A phenylalanine on a glycine-containing loop marked one side of the binding site on the target, a GrpB family protein from Gammaproteobacteria. The site also included a cluster of histidines and an acidic helical stretch. The starting design was a 64-residue minibinder with three helices. No experiments were involved: structures and binding effects alike were computed predictions.

Target sequence: MPKSPQKRFSQPESVKENRMAGRQITLEPYNPAWPAQFAEEEKRVREALGDVALAVHHIGSTSVPGLAAKPVIDMLIEVTGLAELDARNDAMRALGYTPRGEFGIPGRRYFIKGDVVRTHHLHAFVAASEHVTRHLAFRDYLRRHDVVMQEYAQVKFAAARDSGFQSDIYCELKNDFIARVERQALAQR

Starting binder: MSEEERRRARRRVMLEVLRRVKKEAEKRGSNSYSDIFSRMKEMLGDDYTEDEVEEFMYLFFEYP

Here is the predicted structure of the unmutated complex.
């Protein structure tokens, strides 16, 4: 008996929004290339901002050796003034940044780079802002206290799973840990 | 209800309000702190203090 022709299972195309991307969280093991990626971007940002940039710091989880993180470089910049920084928005756009204004933090200028795949977050404050102190204290505390850093990694993995990998829920689930450790870090400065 | 459970429940309410406020702000092209904070306080009412809302926004927006 001759074999029947193979039936194609190319069924009618269903256009569904099956994208996994969007606001999902991906945590990666610490990548020793992250400090160099920060340094490369620091150079570009300093060239774009000139004398407006007084100091540039690597912050966030990618700045802490051994800490699992989203592969997004967080940068903290101390500037001469917000108006002077705002005058440089076109230079920042030429680097691929989208200015976001305060974006929920008073006295901040926030910039994002990477539309679909976020690569950098940039936080700018006038020099000596309390926000600079808090970010650096938090980073330095995690750098000095390996047990706390490992606890943070576990909190982040749990938050990622419990959030269903949704970014805004992930951020909320970390709040208690971050608030506690920030207070400890500031108390021990 | 434990203190931790109460804090979590309050944060979830603030998160749901923030989702709505952010959607409004995106439609207006606004990202100012004052707009987001004022709308949050208006929707949450007197049951939430300014300090609670400020801390929630700080932790949410500073540590993405």
């Amino acid at each position: 008996m001759p074999k029947s022709p193979q039936k194609r299972f190319s069924q009618p195309e269903s256009v569904k929004e099956n994208r996994m991307a969007g606001r999902q969280i991906t945590l990666e093991p610490y990548n020793p290339a992250w400090p160099a990626q920060f340094a490369e971007e620091e150079k570009r940002v300093r060239e774009a901002l000139g004398d407006v940039a007084l100091a540039v710091h690597h912050i966030g989880s990618t700045s802490v050796p051994g800490l699992a993180a989203k592969p997004v470089i967080d940068m903290l910049i101390e500037v001469t003034g917000l108006a002077e920084l705002d005058a440089r928005n076109d230079a920042m756009r030429a680097l691929g940044y989208t200015p976001r204004g305060e974006f929920g933090i008073p006295g901040r200028r926030y910039f994002i780079k990477g539309d679909v795949v976020r690569t950098h977050h940039l936080h700018a404050f006038v020099a000596a802002s309390e926000h600079v102190t808090r970010h650096l204290a938090f980073r330095d505390y995690l750098r000095r206290h390996d047990v706390v850093m490992q606890e943070y990694a576990q909190v982040k993995f749990a938050a990622a799973r419990d959030s269903g990998f949704q970014s805004d829920i992930y951020c909320e689930l970390k709040n208690d840990f971050i608030a506690r450790v920030e207070r400890q870090a500031l108390a021990q400065r | 209800m434990s203190e931790e459970e109460r804090r979590r429940a309050r944060r979830r309410v603030m998160l749901e309000v923030l989702r709505r406020v952010k959607k409004e702000a995106e439609k207006r092209g606004s990202n100012s702190y004052s707009d987001i904070f004022s709308r949050m306080k208006e929707m949450l009412g007197d049951d939430y203090t300014e300090d609670e809302v400020e801390e929630f926004m700080y932790l949410f927006f500073e540590y993405p």

Each design was made from, and compared with, the best one so far, called the parent. Below, residues numbered up to 64 are the binder's, and higher numbers are the target's.

On a quick pass, R11S seemed to help predicted binding, and it was carried forward. In the first helix, R11 had formed salt bridges with target E172 and D176, whereas serine simply hydrogen-bonded to E172. Binder N31 gained a backbone hydrogen bond with target G104, and F56 reached E172, so the shorter side chain may have let the binder seat better.

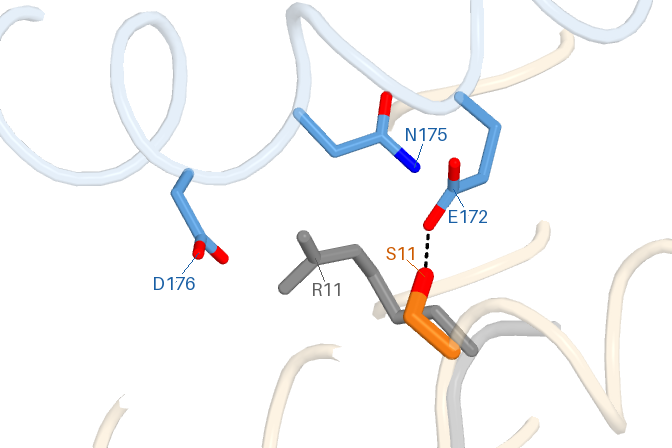
R11S is shown with the old side chain gray, the new one orange, and target E172, N175 and D176 blue. Each close-up shows one of several predicted models, with close polar atoms joined by dashes; only those that persist from model to model count as bonds in the text.

In our computational screen, Y58W with F60Q was predicted to strengthen binding, and both third-helix substitutions entered the parent. Tryptophan kept tyrosine's contacts with target H131, R134 and E182, lost the hydrogen bond to R134, and extended to I105 and H135. F60 had rested against target D168 and C171; glutamine lay along C171 and E172 and hydrogen-bonded to N175 and the D168 backbone. The broader ring, the amide's match to polar surroundings, or both could have helped.

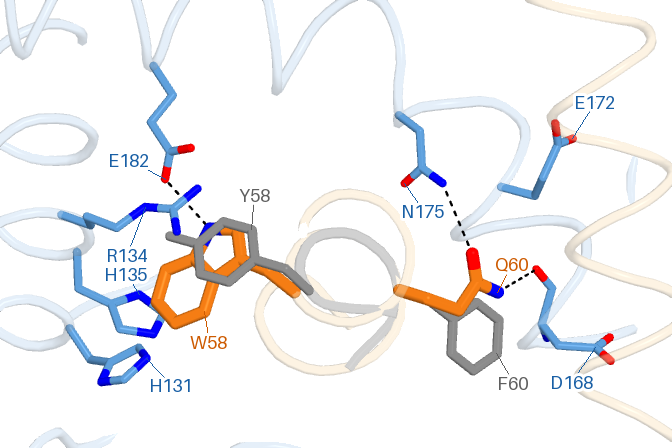
Y58W and F60Q are shown with target H131, R134, H135, D168, E172, N175 and E182.

The modeled complex suggested that R7L with L59V loosened binding, so the parent stayed. R7 had paired with target D176, and L59 had nestled against N175, I178 and A179. The binder now sat differently, with L7 against target P99, R100 and G101, and V59 against F103 and Y110. Either substitution might have released its hold on the acidic stretch.

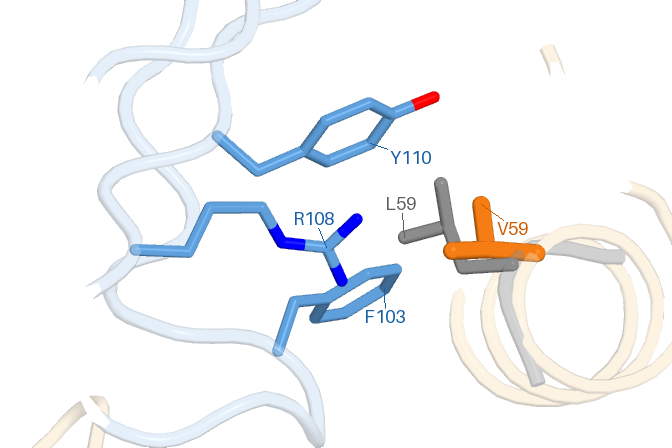
L59V is shown with target F103, R108 and Y110, with the old binder laid onto the new pose.

Introduced into this binder, R12Y with S32N was a predicted setback and was dropped. Tyrosine leaned on target E172, which R12 had only grazed, while loop position 32 lost its faint contact with E102. Binder I36 gained contacts with the target loop, but L15 left I169 and N31 lost a hydrogen bond to the R100 backbone, perhaps an unfavorable trade.

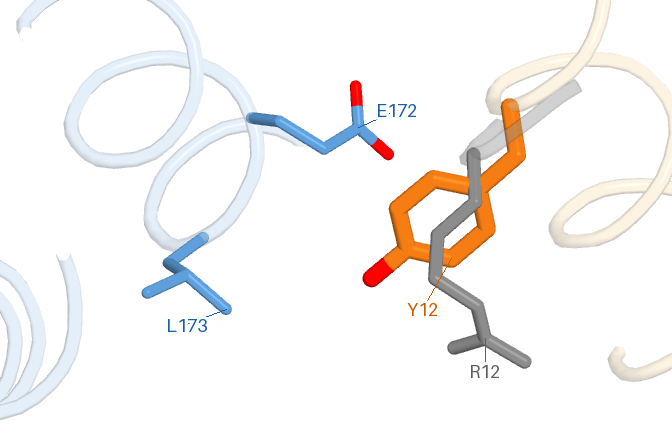
R12Y is shown beside target E172 and L173.

M57Y with Q60Y appeared to leave computed affinity far lower, and neither was kept. Y57 retained methionine's contact with target G104 and added a hydrogen bond to its backbone. Y60 merely rested on D168, giving up glutamine's hydrogen bonds to that residue and N175. This fitted a preference for an amide over a ring at position 60, though the substitution was not isolated.

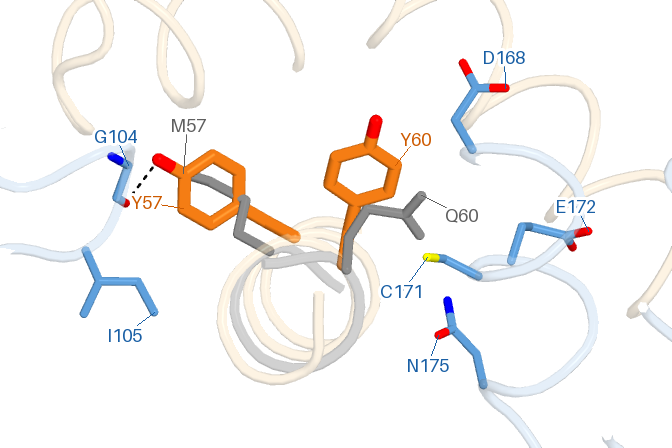
M57Y and Q60Y are shown with target G104, I105, D168, C171, E172 and N175.

The modeled interface after Y33L was plausibly about as stable as before, and the parent was retained. In the second helix, Y33 had covered target G104, I105 and P106, its backbone hydrogen-bonded to E102. Leucine met F103 instead, while binder I36 and F37 took up G104 and P106, which may have compensated.

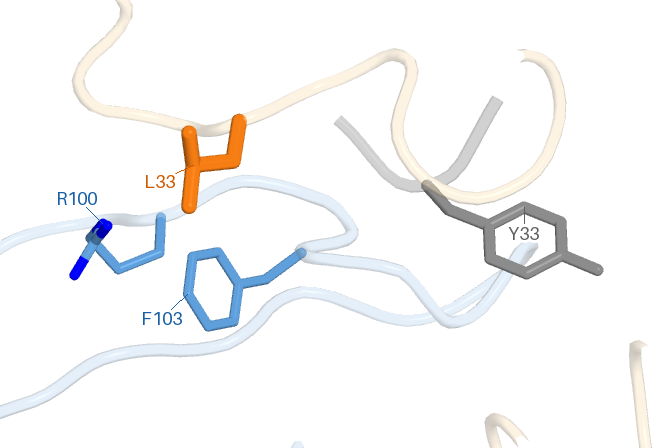
Y33L is shown with target R100 and F103, with the old binder laid onto the new pose.

At first look, L15D with R19A seemed to hurt predicted binding badly, and the pair was discarded. In the first helix, L15 had lain across target D168, I169 and E172, while R19 had touched I169, hydrogen-bonded to Q166 and paired with D168. The variant could not be placed reliably. Adding a negative charge and removing a positive one beside target acids probably caused repulsion.

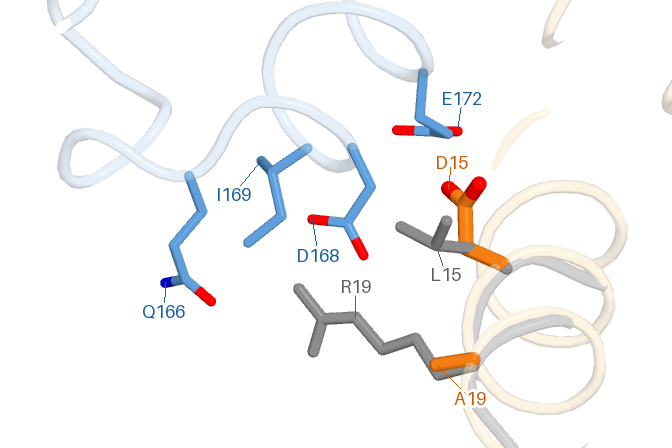
L15D and R19A are shown with target Q166, D168, I169 and E172, with the variant laid onto the parent's pose.

The screen predicted that R19Y with W58Y would greatly weaken binding, so neither was adopted. Y19 only brushed target D168, whose salt bridge passed to binder K22. Returning to tyrosine at 58 restored the hydrogen bond to R134 but gave up I105 and H135, and binder E62 lost its salt bridge with R108. Both substitutions could have contributed.

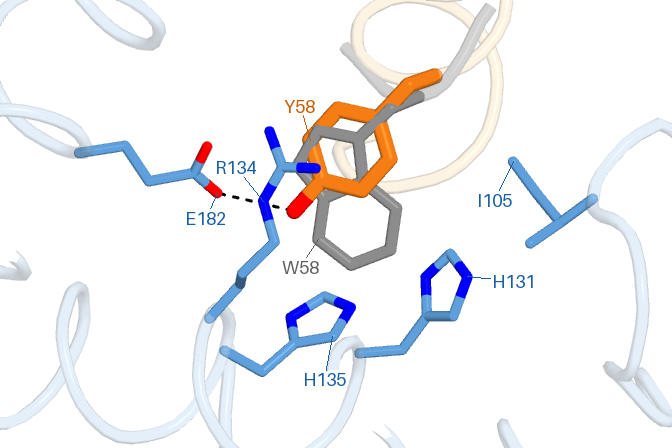
W58Y is shown among target I105, H131, R134, H135 and E182.

Modeling suggested that L15N with E62N loosened binding sharply, leaving the parent in place. No dependable arrangement of the complex emerged. In the third helix, E62 had touched target I105, paired with R108 and hydrogen-bonded to H123 and H135. Asparagine may have been too short to span those partners, and too polar to replace leucine at 15.

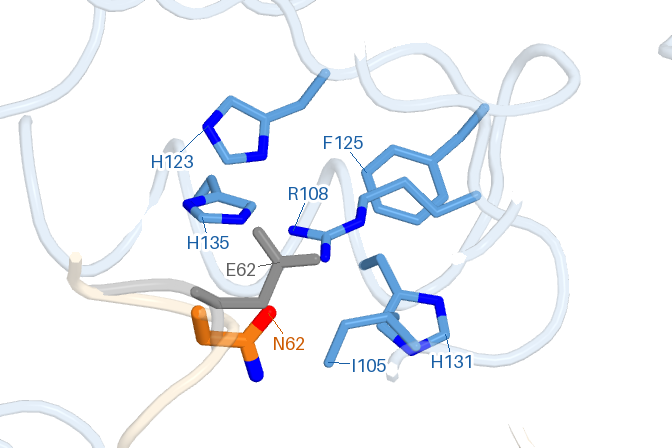
E62N is shown with target I105, R108, H123, F125, H131 and H135.

Introduced alone, L59A was a large setback for predicted binding and was rejected. The binder no longer had a well-defined position on the target. Leucine had fitted against target N175, I178 and A179, and alanine's methyl group was presumably too small to cover this largely nonpolar patch.

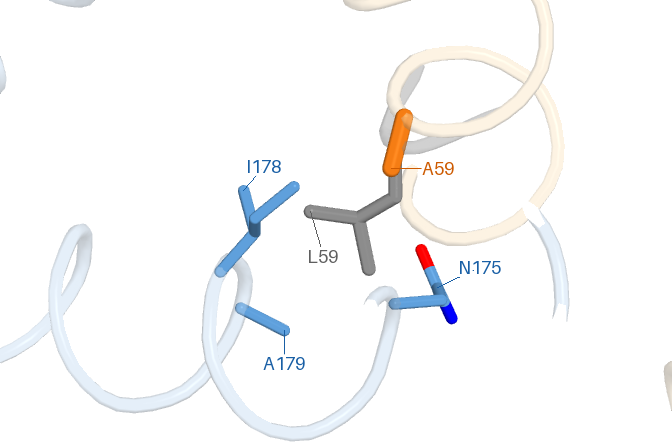
L59A is shown beside target N175, I178 and A179.

It seemed that R19S left predicted affinity lower, so arginine stayed. Serine made no lasting contact where R19 had reached target Q166, D168 and I169. Binder K22 again paired with D168, but apparently could not replace everything the long, positively charged arginine had supplied.

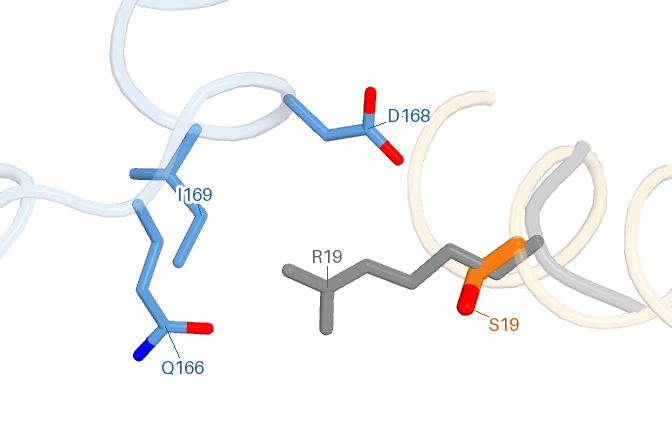
R19S is shown beside target Q166, D168 and I169.

The computed interface after E16F with N31T was plausibly more stable, and this design became the parent. Position 16, in the first helix, had no persistent target contact before or after. In the following loop, threonine preserved asparagine's hydrogen bond to the target R100 backbone, its contact with F103 and its backbone pairing with F103 and G104, and also settled against R100. That closer fit may have helped, although an indirect effect of F16 could not be excluded.

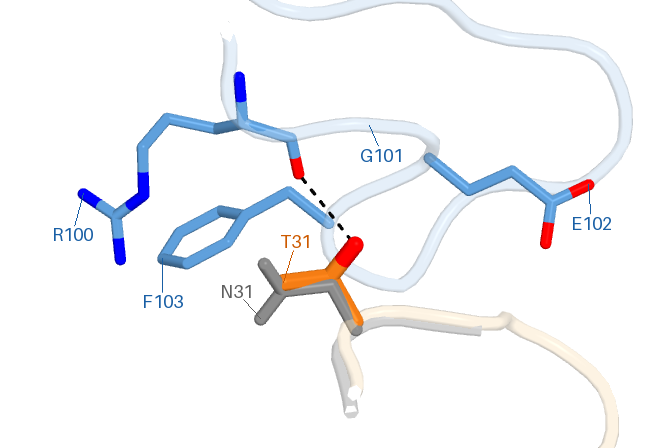
N31T is shown with target R100, G101, E102 and F103.

A quick pass on L15H predicted severe harm to binding, and leucine was kept. The model found no trustworthy placement for the variant. A rigid, polar ring probably fitted poorly where leucine had covered target I169 and the neighboring D168 and E172.

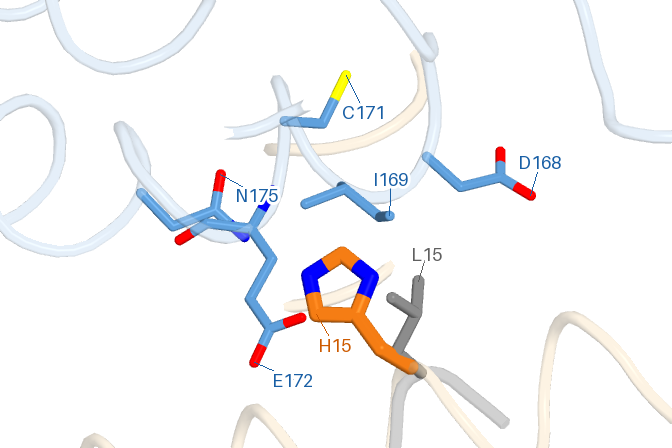
L15H is shown with target D168, I169, C171, E172 and N175.

In the screen, L15I with E55G was predicted to weaken binding greatly and was set aside. Isoleucine touched the same target residues as leucine, although binder S11 lost its hydrogen bond to E172. Glycine removed E55's salt bridge with target R134, along with its proximity to the like-charged E182. The contacts did not clearly explain so large a drop; glycine may also have destabilized the third helix.

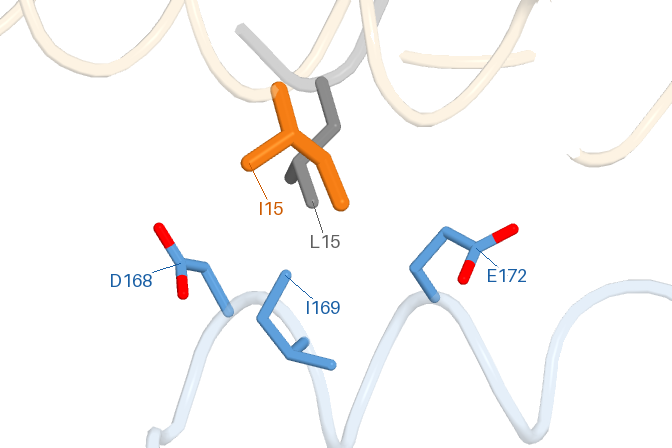
L15I is shown beside target D168, I169 and E172.

The model suggested that R7V with Q60M made binding much looser, and the parent stood. How the variant sat on the target remained uncertain. Valine could not reproduce R7's salt bridge with target D176, nor could methionine supply Q60's hydrogen bonds to N175 and the backbone of D168 and E172, so lost polar anchoring was a likely cause.

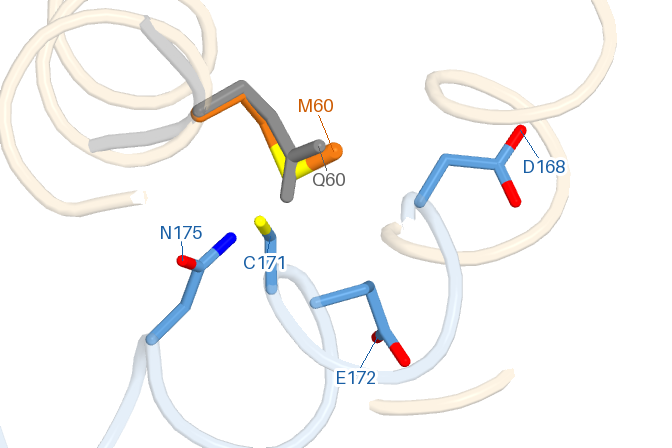
Q60M is shown with target D168, C171, E172 and N175.

Introduced together, Y33H and E62M were a predicted improvement, and both were carried forward. Histidine kept tyrosine's contacts along the target loop. Methionine gave up glutamate's salt bridge and side-chain hydrogen bonds, but lay among target I105, R108, H123, F125 and H135, with its backbone hydrogen-bonded to H135. Binder Y63 also gained a hydrogen bond to H135. A flexible nonpolar chain may have suited this ring-lined pocket, though neither substitution was tried alone.

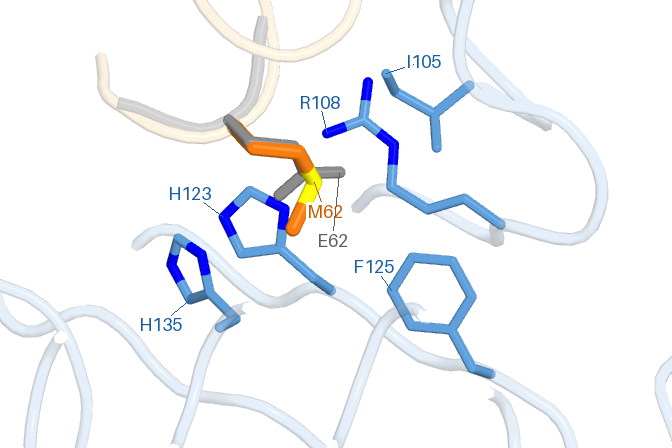
E62M is shown among target I105, R108, H123, F125 and H135.

L15Y with L59Q seemed to leave expected affinity far lower, and neither was retained. Y15 met target C171 in place of D168, I169 and E172. Q59 kept I178 and hydrogen-bonded to E182, but lost N175 and A179. Binder R19 also lost its bonds to Q166 and D168, suggesting that replacing the leucines had disturbed the fit along the acidic stretch.

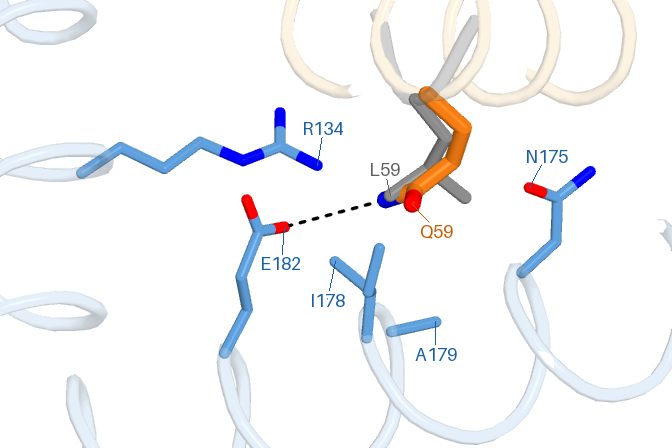
L59Q is shown with target R134, N175, I178, A179 and E182.

The best design overall carried R11S, E16F, N31T, Y33H, Y58W, F60Q and E62M. It was predicted to bind far better than the starting design, with a confidently modeled interface.

Final binder: MSEEERRRARSRVMLFVLRRVKKEAEKRGSTSHSDIFSRMKEMLGDDYTEDEVEEFMWLQFMYP

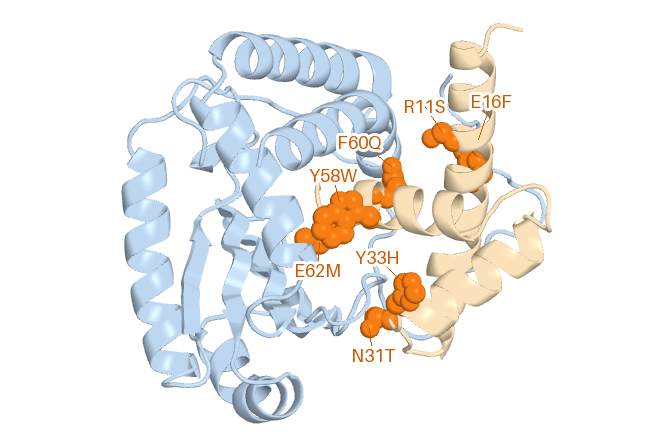
The whole final complex is shown with the target pale blue, the binder pale orange, and side chains that differ from the start as orange spheres.

Along the target's acidic stretch, the predictions favored leucines at binder positions 15 and 59, against target I169 and I178, surrounded by polar partners. These were arginine at 19 for D168, arginine at 7 for D176, a small serine at 11 for E172, and glutamine at 60 for N175 and the nearby backbone. At the histidine cluster, the favored designs carried a broad tryptophan at 58 and a flexible, nonpolar methionine at 62, with Y63 alongside. The target's F103 loop was held by backbone pairing from T31 and by F61 and position 33, which tolerated several side chains.

The predictions argued against shrinking L59 or R19 and against histidine at 15. Evidence from paired substitutions was less direct, both for the preferences at 7, 31, 58, 60 and 62 and for what else to avoid: the other replacements tried at 15, an aromatic or nonpolar residue at 60, and glycine at 55.